# Fitting a minibinder to profilin

The surface this binder covers is a largely hydrophobic patch between a helix and a β-sheet, edged by charged residues. It belongs to profilin, an actin-binding protein, here from Rhabditida nematodes.

The target sequence: MSGWDAYIALLTGRSPAIKRAAIIGTDGSVWTRTADANAFRASEAELKKFAALFKDINSVPSTGADLEDVHFIVPRTEENLIFGKKDKSGFFAAKIKTAIIIAIYEGENEVTASVRTGILIVM

The starting minibinder, 70 residues long: QLNIPADWTDTEAEVYLTIYFIIALVEGSRKAYESLRDDLERFMKRFKREGRTALYNAIKELRDEIEALL

Predicted starting complex, target first:
Amino acid sequence: MSGWDAYIALLTGRSPAIKRAAIIGTDGSVWTRTADANAFRASEAELKKFAALFKDINSVPSTGADLEDVHFIVPRTEENLIFGKKDKSGFFAAKIKTAIIIAIYEGENEVTASVRTGILIVM
Amino acid sequence: QLNIPADWTDTEAEVYLTIYFIIALVEGSRKAYESLRDDLERFMKRFKREGRTALYNAIKELRDEIEALL
Repeated sequence: MSGWDAYIALLTGRSPAIKRAAIIGTDGSVWTRTADANAFRASEAELKKFAALFKDINSVPSTGADLEDVHFIVPRTEENLIFGKKDKSGFFAAKIKTAIIIAIYEGENEVTASVRTGILIVM
Repeated sequence: QLNIPADWTDTEAEVYLTIYFIIALVEGSRKAYESLRDDLERFMKRFKREGRTALYNAIKELRDEIEALL
């Protein structure tokens, strides 16, 4: 599944805050096989349970969600999107027709501070 | 049409938009690219008005990449 792994590399390469990511089928089957430090650490069983949350997305804020043996609170959801938070970390999980894209981020570091030429443009 | 709540941090906003950038690439259609480009331009105007320069610059990079595909 090299095409799907390329999307994971794009996610983690474009957003330094994204520490680990995966693309799974809507049934919870894992499509990405990224090894190394960016490898997703959830079991197949956990991911199947996670994918099932999208079947009753309005109830997810009351139960929270588990990923990588971490329990996240879910402050809100959108039609095909689950937001999870735990301390300074969180996740976004977005469902499309064929897949769920999951990104775990750590929020202590801010957006890339690429301030070109030292000029700050505001307004 | 994408929506970013006002109380999200710069990190949350950037991660959210990066995910939707990937979703547009997976979809791969001109319509998906145009829809994302329009959303990114709307957020760029908001972030510039709010003085969130690092976020503005990061999102501009995504917008420029989508524009190059159109």

Profilin's helix presents W4, Y7, L10, L11 and R14, and its sheet presents L81, F83, K85, F92, I96, I101, A103 and Y105. The binder lays helix 1 across them, flanked by its opening loop and helix 3. Every structure and outcome here comes from computation, and none has been measured. Each mutant is made from, and compared with, the best design so far, called the reference.

## Helix 1 and the floor of the site

Does the mutant with T11→E, V15→I and T18→S gain or lose predicted affinity?

Result: It loses predicted affinity, and the starting design stays the reference. On binder helix 1, V15 nestles against target I18, F92 and Y105, while T11 and T18 only graze profilin. The mutant has no reliable pose. Isoleucine may crowd the valine's niche, but the threonine replacements could also be responsible.

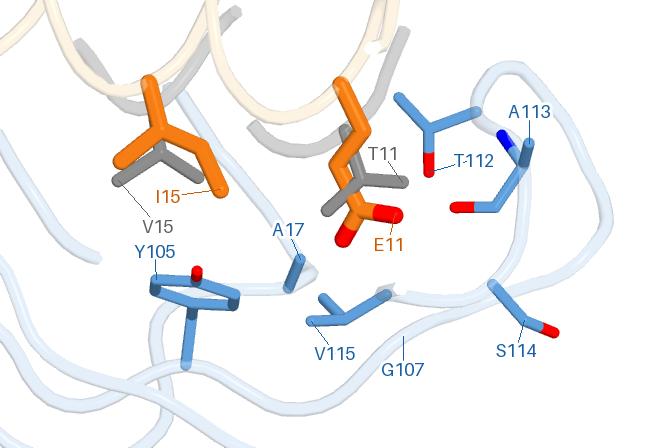
V15→I and T11→E near target A17, Y105 and G107, with old side chains gray, new ones orange and target residues blue. These views use one predicted model apiece and draw its polar contacts as dashes; a bond that most other predictions lack is treated as absent in the text.

May I ask whether I19→M with I22→W is bad news for binding?

Result: Yes, the prediction is very bad news. Binder I19 rests on target F92 and A103, and binder I22 on target Y7, L10 and L11. Both replacements are hydrophobic, yet no convincing complex forms in the model, which suggests that shape matters too: methionine is more flexible and tryptophan much bulkier.

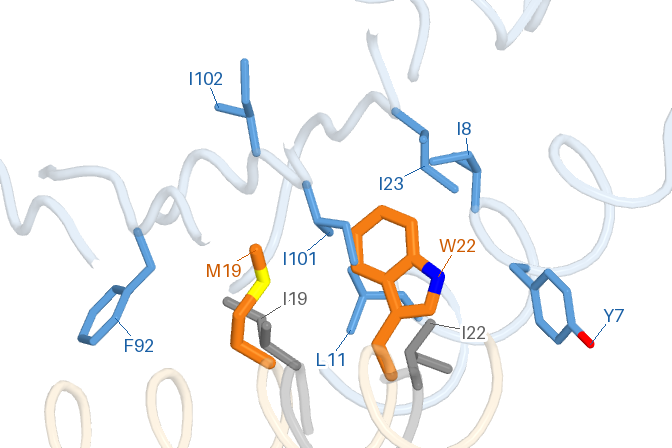
I22→W and I19→M among target Y7, L11, F92 and I101.

How would you describe the change in predicted affinity from T11→E, I22→A and F43→V?

Result: Predicted affinity falls, and the binder's placement becomes uncertain. Alanine is probably too short to reach profilin's helix as I22 does. Binder F43, in helix 2, has no lasting target contact, though shrinking it might disturb the fold. T11→E also appears in the first mutant, but is never tested alone.

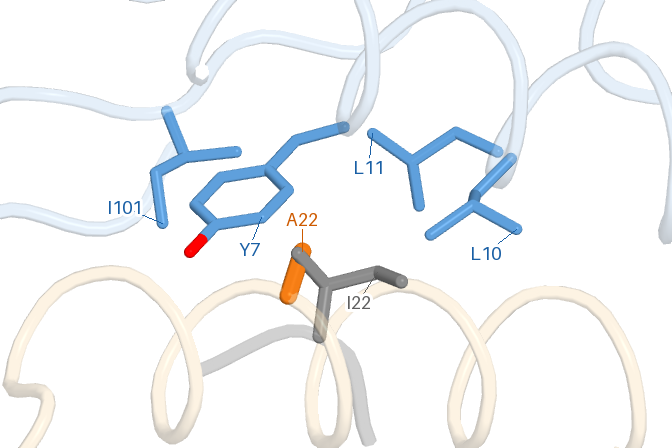
I22→A beside target Y7, L10, L11 and I101.

What happens to affinity when D10→E and I19→R enter the binder?

Result: Computed affinity falls sharply. Binder D10 makes no steady contact, and glutamate keeps its charge, so suspicion rests on position 19. No trustworthy pose emerges, but arginine there would have to bury a charge against target F92 and A103.

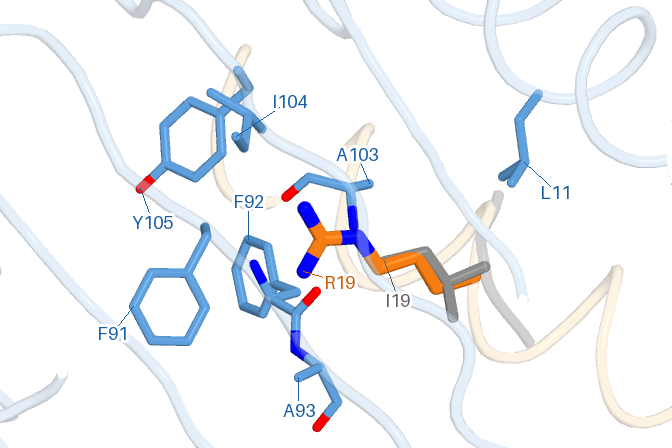
I19→R, laid onto the reference pose, near target L11, F92 and A103.

## The far end of helix 1 and the rim

Does the mutant with L25→I, A58→I and E65→H lose affinity?

Result: Yes, a great deal of predicted affinity is lost. In the reference, binder L25 brushes target Y7 and L10. On helix 3, A58 has no steady contact and E65 forms a salt bridge with target R14. Histidine would probably forfeit that bridge, but without a dependable pose the contacts cannot explain so large a loss.

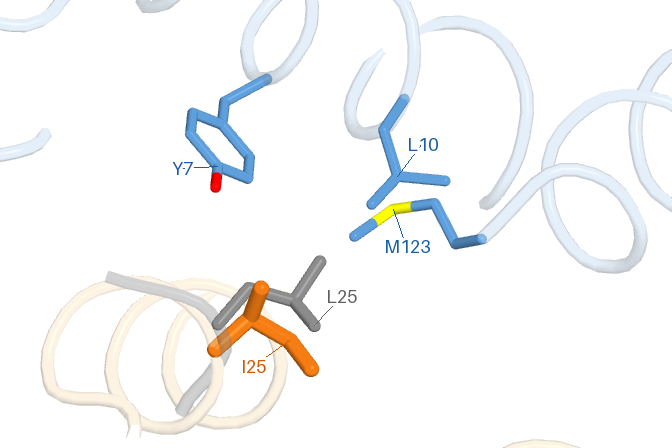
L25→I beside target Y7, L10 and M123.

Could you tell me whether L25→A, V26→D and E65→R together bring a gain or a loss?

Result: Neither, as predicted affinity is about the same, so the reference stays. The pose shifts, and binder A25 now packs against target Y7. D26 trades valine's packing on target W4 and Y7 for a backbone hydrogen bond with Y7, while R65 puts a like charge near target R14. Binder Y16 and Y20 gain hydrogen bonds to target E78, which may offset these costs. The R14 salt bridge thus appears dispensable, at least in this pose.

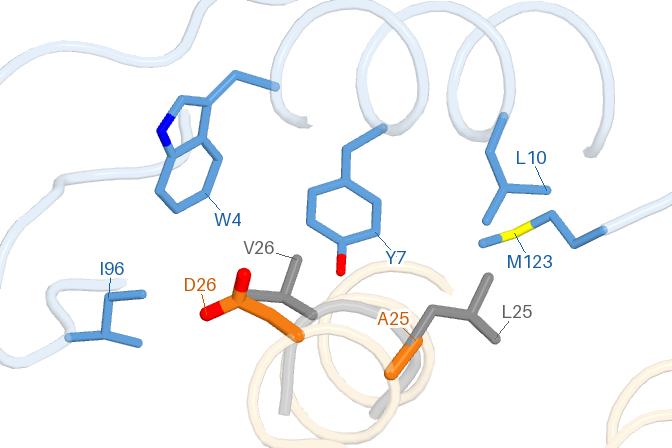
V26→D and L25→A near target W4, Y7, L10 and I96.

## The middle of helix 1 and its flanks

Are Y16→N and I19→V bad news for binding?

Result: Yes, binding is predicted to weaken. Binder Y16 covers target L81 and F92, next to where I19 meets the sheet. Both replacements remove nonpolar surface, plausibly leaving F92 poorly covered, though the mutant cannot be placed with confidence.

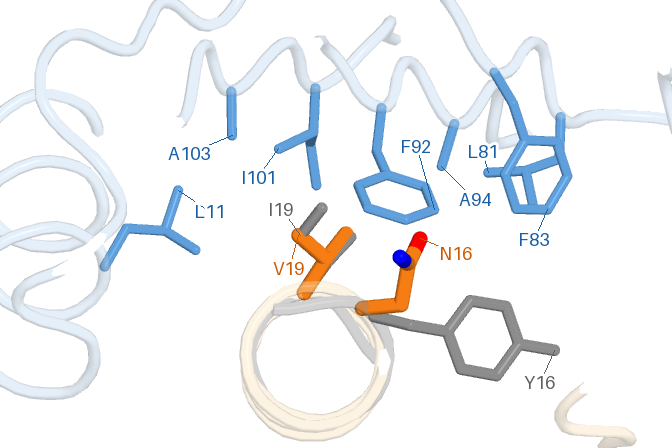
Y16→N and I19→V, laid onto the reference pose, near target L81, F92 and A103.

How does predicted affinity change with T18→A, F21→K and K48→W?

Result: Predicted affinity falls, with no clear pose. Binder T18 lightly touches target L11, R14 and S15, F21 lies against target R14, and K48, in helix 2, has no regular partner on profilin. Lysine at 21 would set a positive charge beside that arginine, one possible cause of the loss.

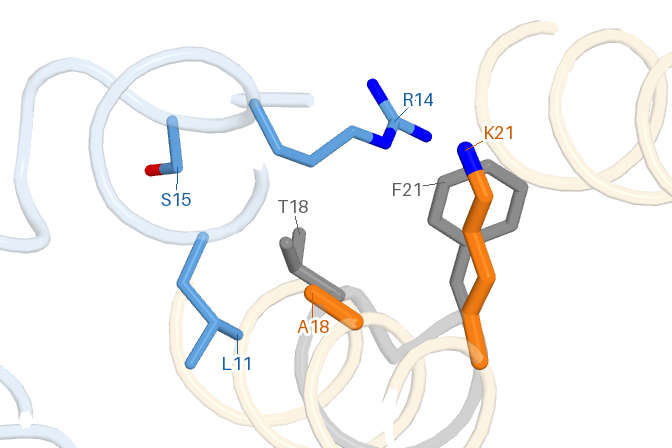
T18→A and F21→K beside target L11, R14 and S15.

What happens to affinity when V15→F, Y20→E and F21→E are introduced?

Result: Modelled affinity falls steeply, and the pose is unresolved. Phenylalanine may be too large for the space that binder V15 fills, consistent with the earlier isoleucine mutant. The glutamates also remove aromatic rings that skim target L81 and A94 (binder Y20) and lean on target R14 (binder F21), so no single replacement can be blamed.

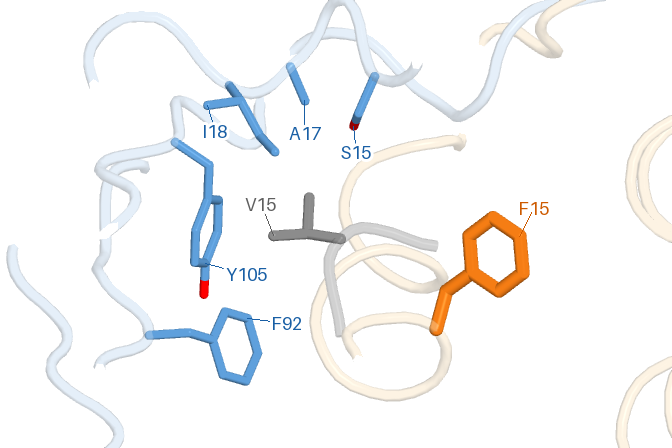
V15→F, laid onto the reference pose, among target I18, F92 and Y105.

Does the mutant with T11→A and I23→T lose affinity?

Result: Yes, the predicted loss is large. Binder T11 is only in glancing contact, whereas I23 sits against target I96 and I101. A smaller, polar threonine would suit those isoleucines poorly, making it the likelier cause, although no reliable pose confirms this.

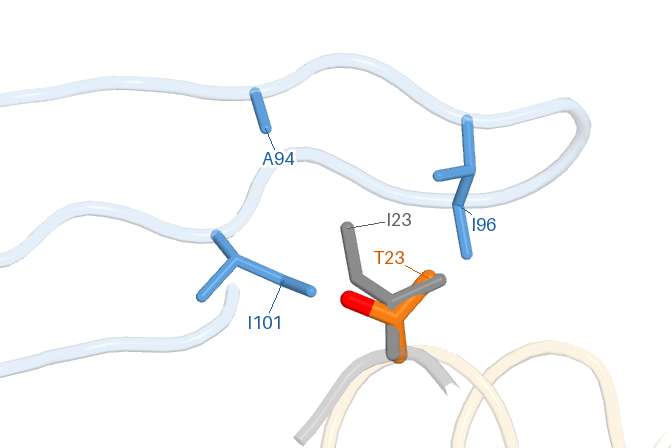
I23→T near target A94, I96 and I101.

## The ends of helix 1 and the opening loop

Would you say that E12→L with K48→A gains or loses affinity?

Result: It gains predicted affinity and becomes the reference, carrying both replacements forward. Binder E12 gives up a salt bridge with target K85 and a hydrogen bond to target Y105; leucine instead packs against target F92, Y105 and E108. The pose shifts, bringing binder T11 against E108 too. Broader packing may repay the lost polar bonds. Position 48 has no steady contact before or after, but an indirect contribution remains possible.

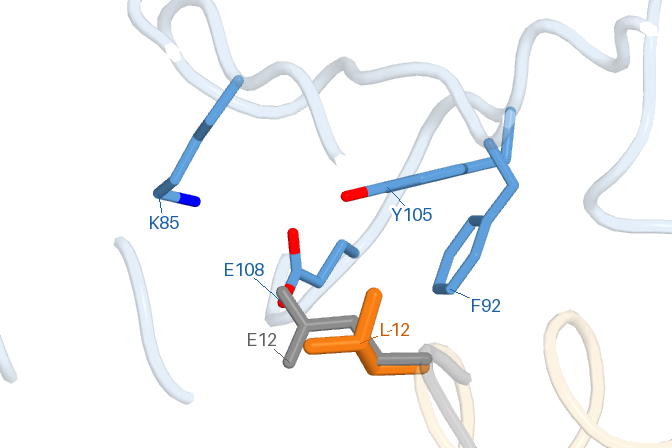
E12→L among target K85, F92, Y105 and E108.

May I ask whether L25→S with L62→F is bad news for binding?

Result: Yes, predicted binding is far weaker, and no credible pose is found. Binder L25 only grazes target Y7 and L10, as L62 on helix 3 does target R14. Such slight contacts do not explain the loss; the replacements may upset packing between the binder's own helices.

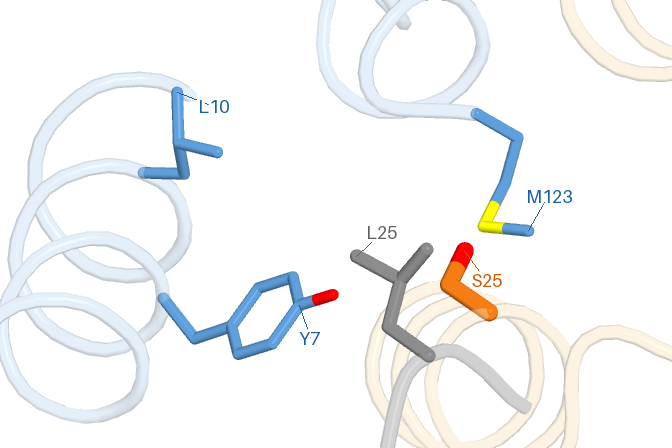
L25→S beside target Y7, L10 and M123.

What change in predicted affinity follows from N3→I, P5→K and V26→A?

Result: Predicted affinity falls a long way, leaving the pose in doubt. In the binder's opening loop, N3 and P5 lightly touch target E78 and R76, respectively. Lysine could loosen the loop and repel R76, while alanine at 26 would offer target W4 and Y7 less surface than valine does.

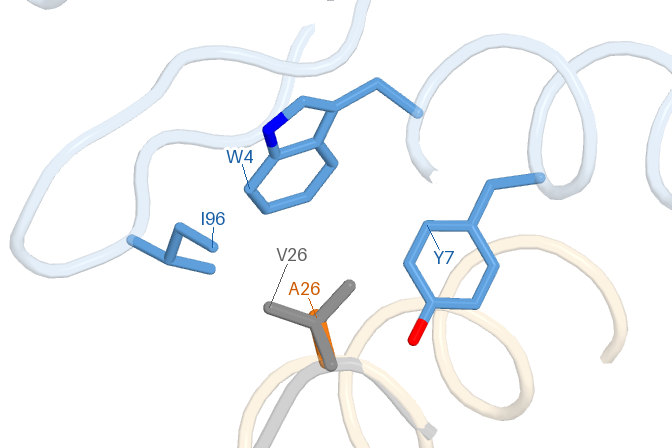
V26→A near target W4, Y7 and I96.

What happens to affinity with T11→I, L12→E and A48→R?

Result: Predicted affinity rises greatly, and this mutant becomes the reference. Where binder T11 packs only against target E108, I11 reaches Y105, E108 and N109. The restored E12 regains its salt bridge with target K85 and hydrogen bond to Y105, while still packing against F92 and Y105. Binder E14 now meets target S15, and R48 makes no steady contact. Isoleucine seems to supply packing while glutamate supplies polar bonds, though neither effect is isolated.

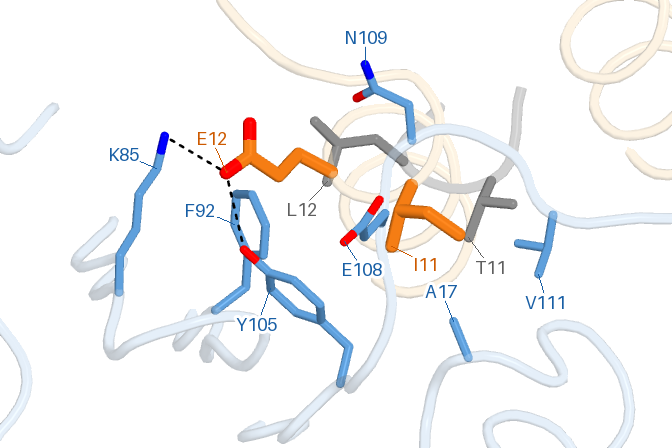
T11→I and L12→E among target K85, F92, Y105, E108 and N109.

Does the mutant with W8→L and E61→Y lose affinity?

Result: Yes, predicted affinity is lost, and the binder adopts a different pose. W8, in its opening loop, lies on target F83 and F92, whereas L8 merely brushes target Y7. On helix 3, position 61 leaves the vicinity of target R14, and the tyrosine packs against target E79 and N80, hydrogen-bonding to the E79 backbone. These new contacts apparently cannot make up for the old arrangement.

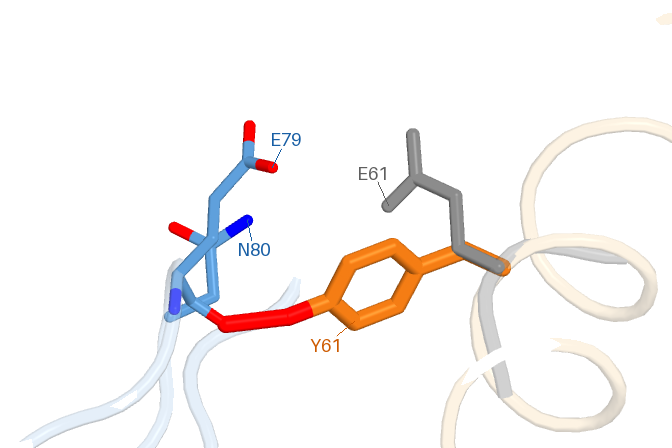
E61→Y near target E79 and N80, with the reference binder laid onto the new pose.

Could you tell me whether W8→V with T9→N gains or loses affinity?

Result: It loses much predicted affinity, and the reference stands. Binder T9 scarcely touches target N109, so the stronger suspect is valine, too small to span target F83 and F92. There is no secure pose to inspect, but both mutants that shrink W8 fare worse.

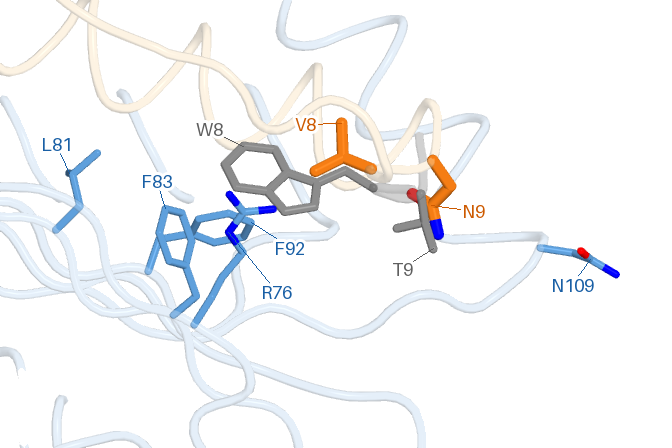
W8→V and T9→N near target F83, F92 and N109.

## The interface as a whole

The best design is the mutant made by T11→I, L12→E and A48→R. It is predicted to bind far better than the start, yet its only net replacements are T11→I and K48→R.

Its sequence: QLNIPADWTDIEAEVYLTIYFIIALVEGSRKAYESLRDDLERFMKRFRREGRTALYNAIKELRDEIEALL

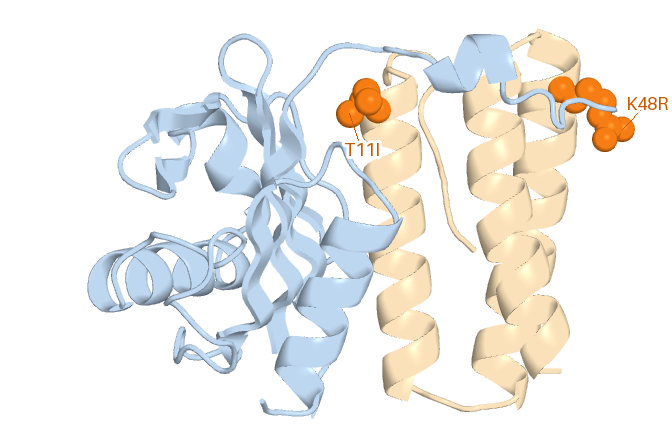
The final complex, with profilin pale blue, the binder pale orange, and the side chains from T11→I and K48→R as orange spheres.

What, then, does profilin want from a binder? The predictions favor a closely fitted hydrophobic stripe. Over the target's sheet, that means a large aromatic at binder position 8, a compact valine at 15, tyrosine at 16 and isoleucines at 19 and 23. Against the target's helix, it means isoleucine at 22 and, in this pose, valine at 26.

Near target Y105, they favor a branched hydrophobic residue at binder position 11 beside a glutamate at 12 that pairs with target K85, although leucine also serves at 12. Binder E65 complements target R14, but seems negotiable when other contacts compensate.

The predictions disfavor charged or polar side chains in the middle of the stripe, and shrinking or enlarging those that already fit. Because every mutant combines replacements, these preferences remain inferences.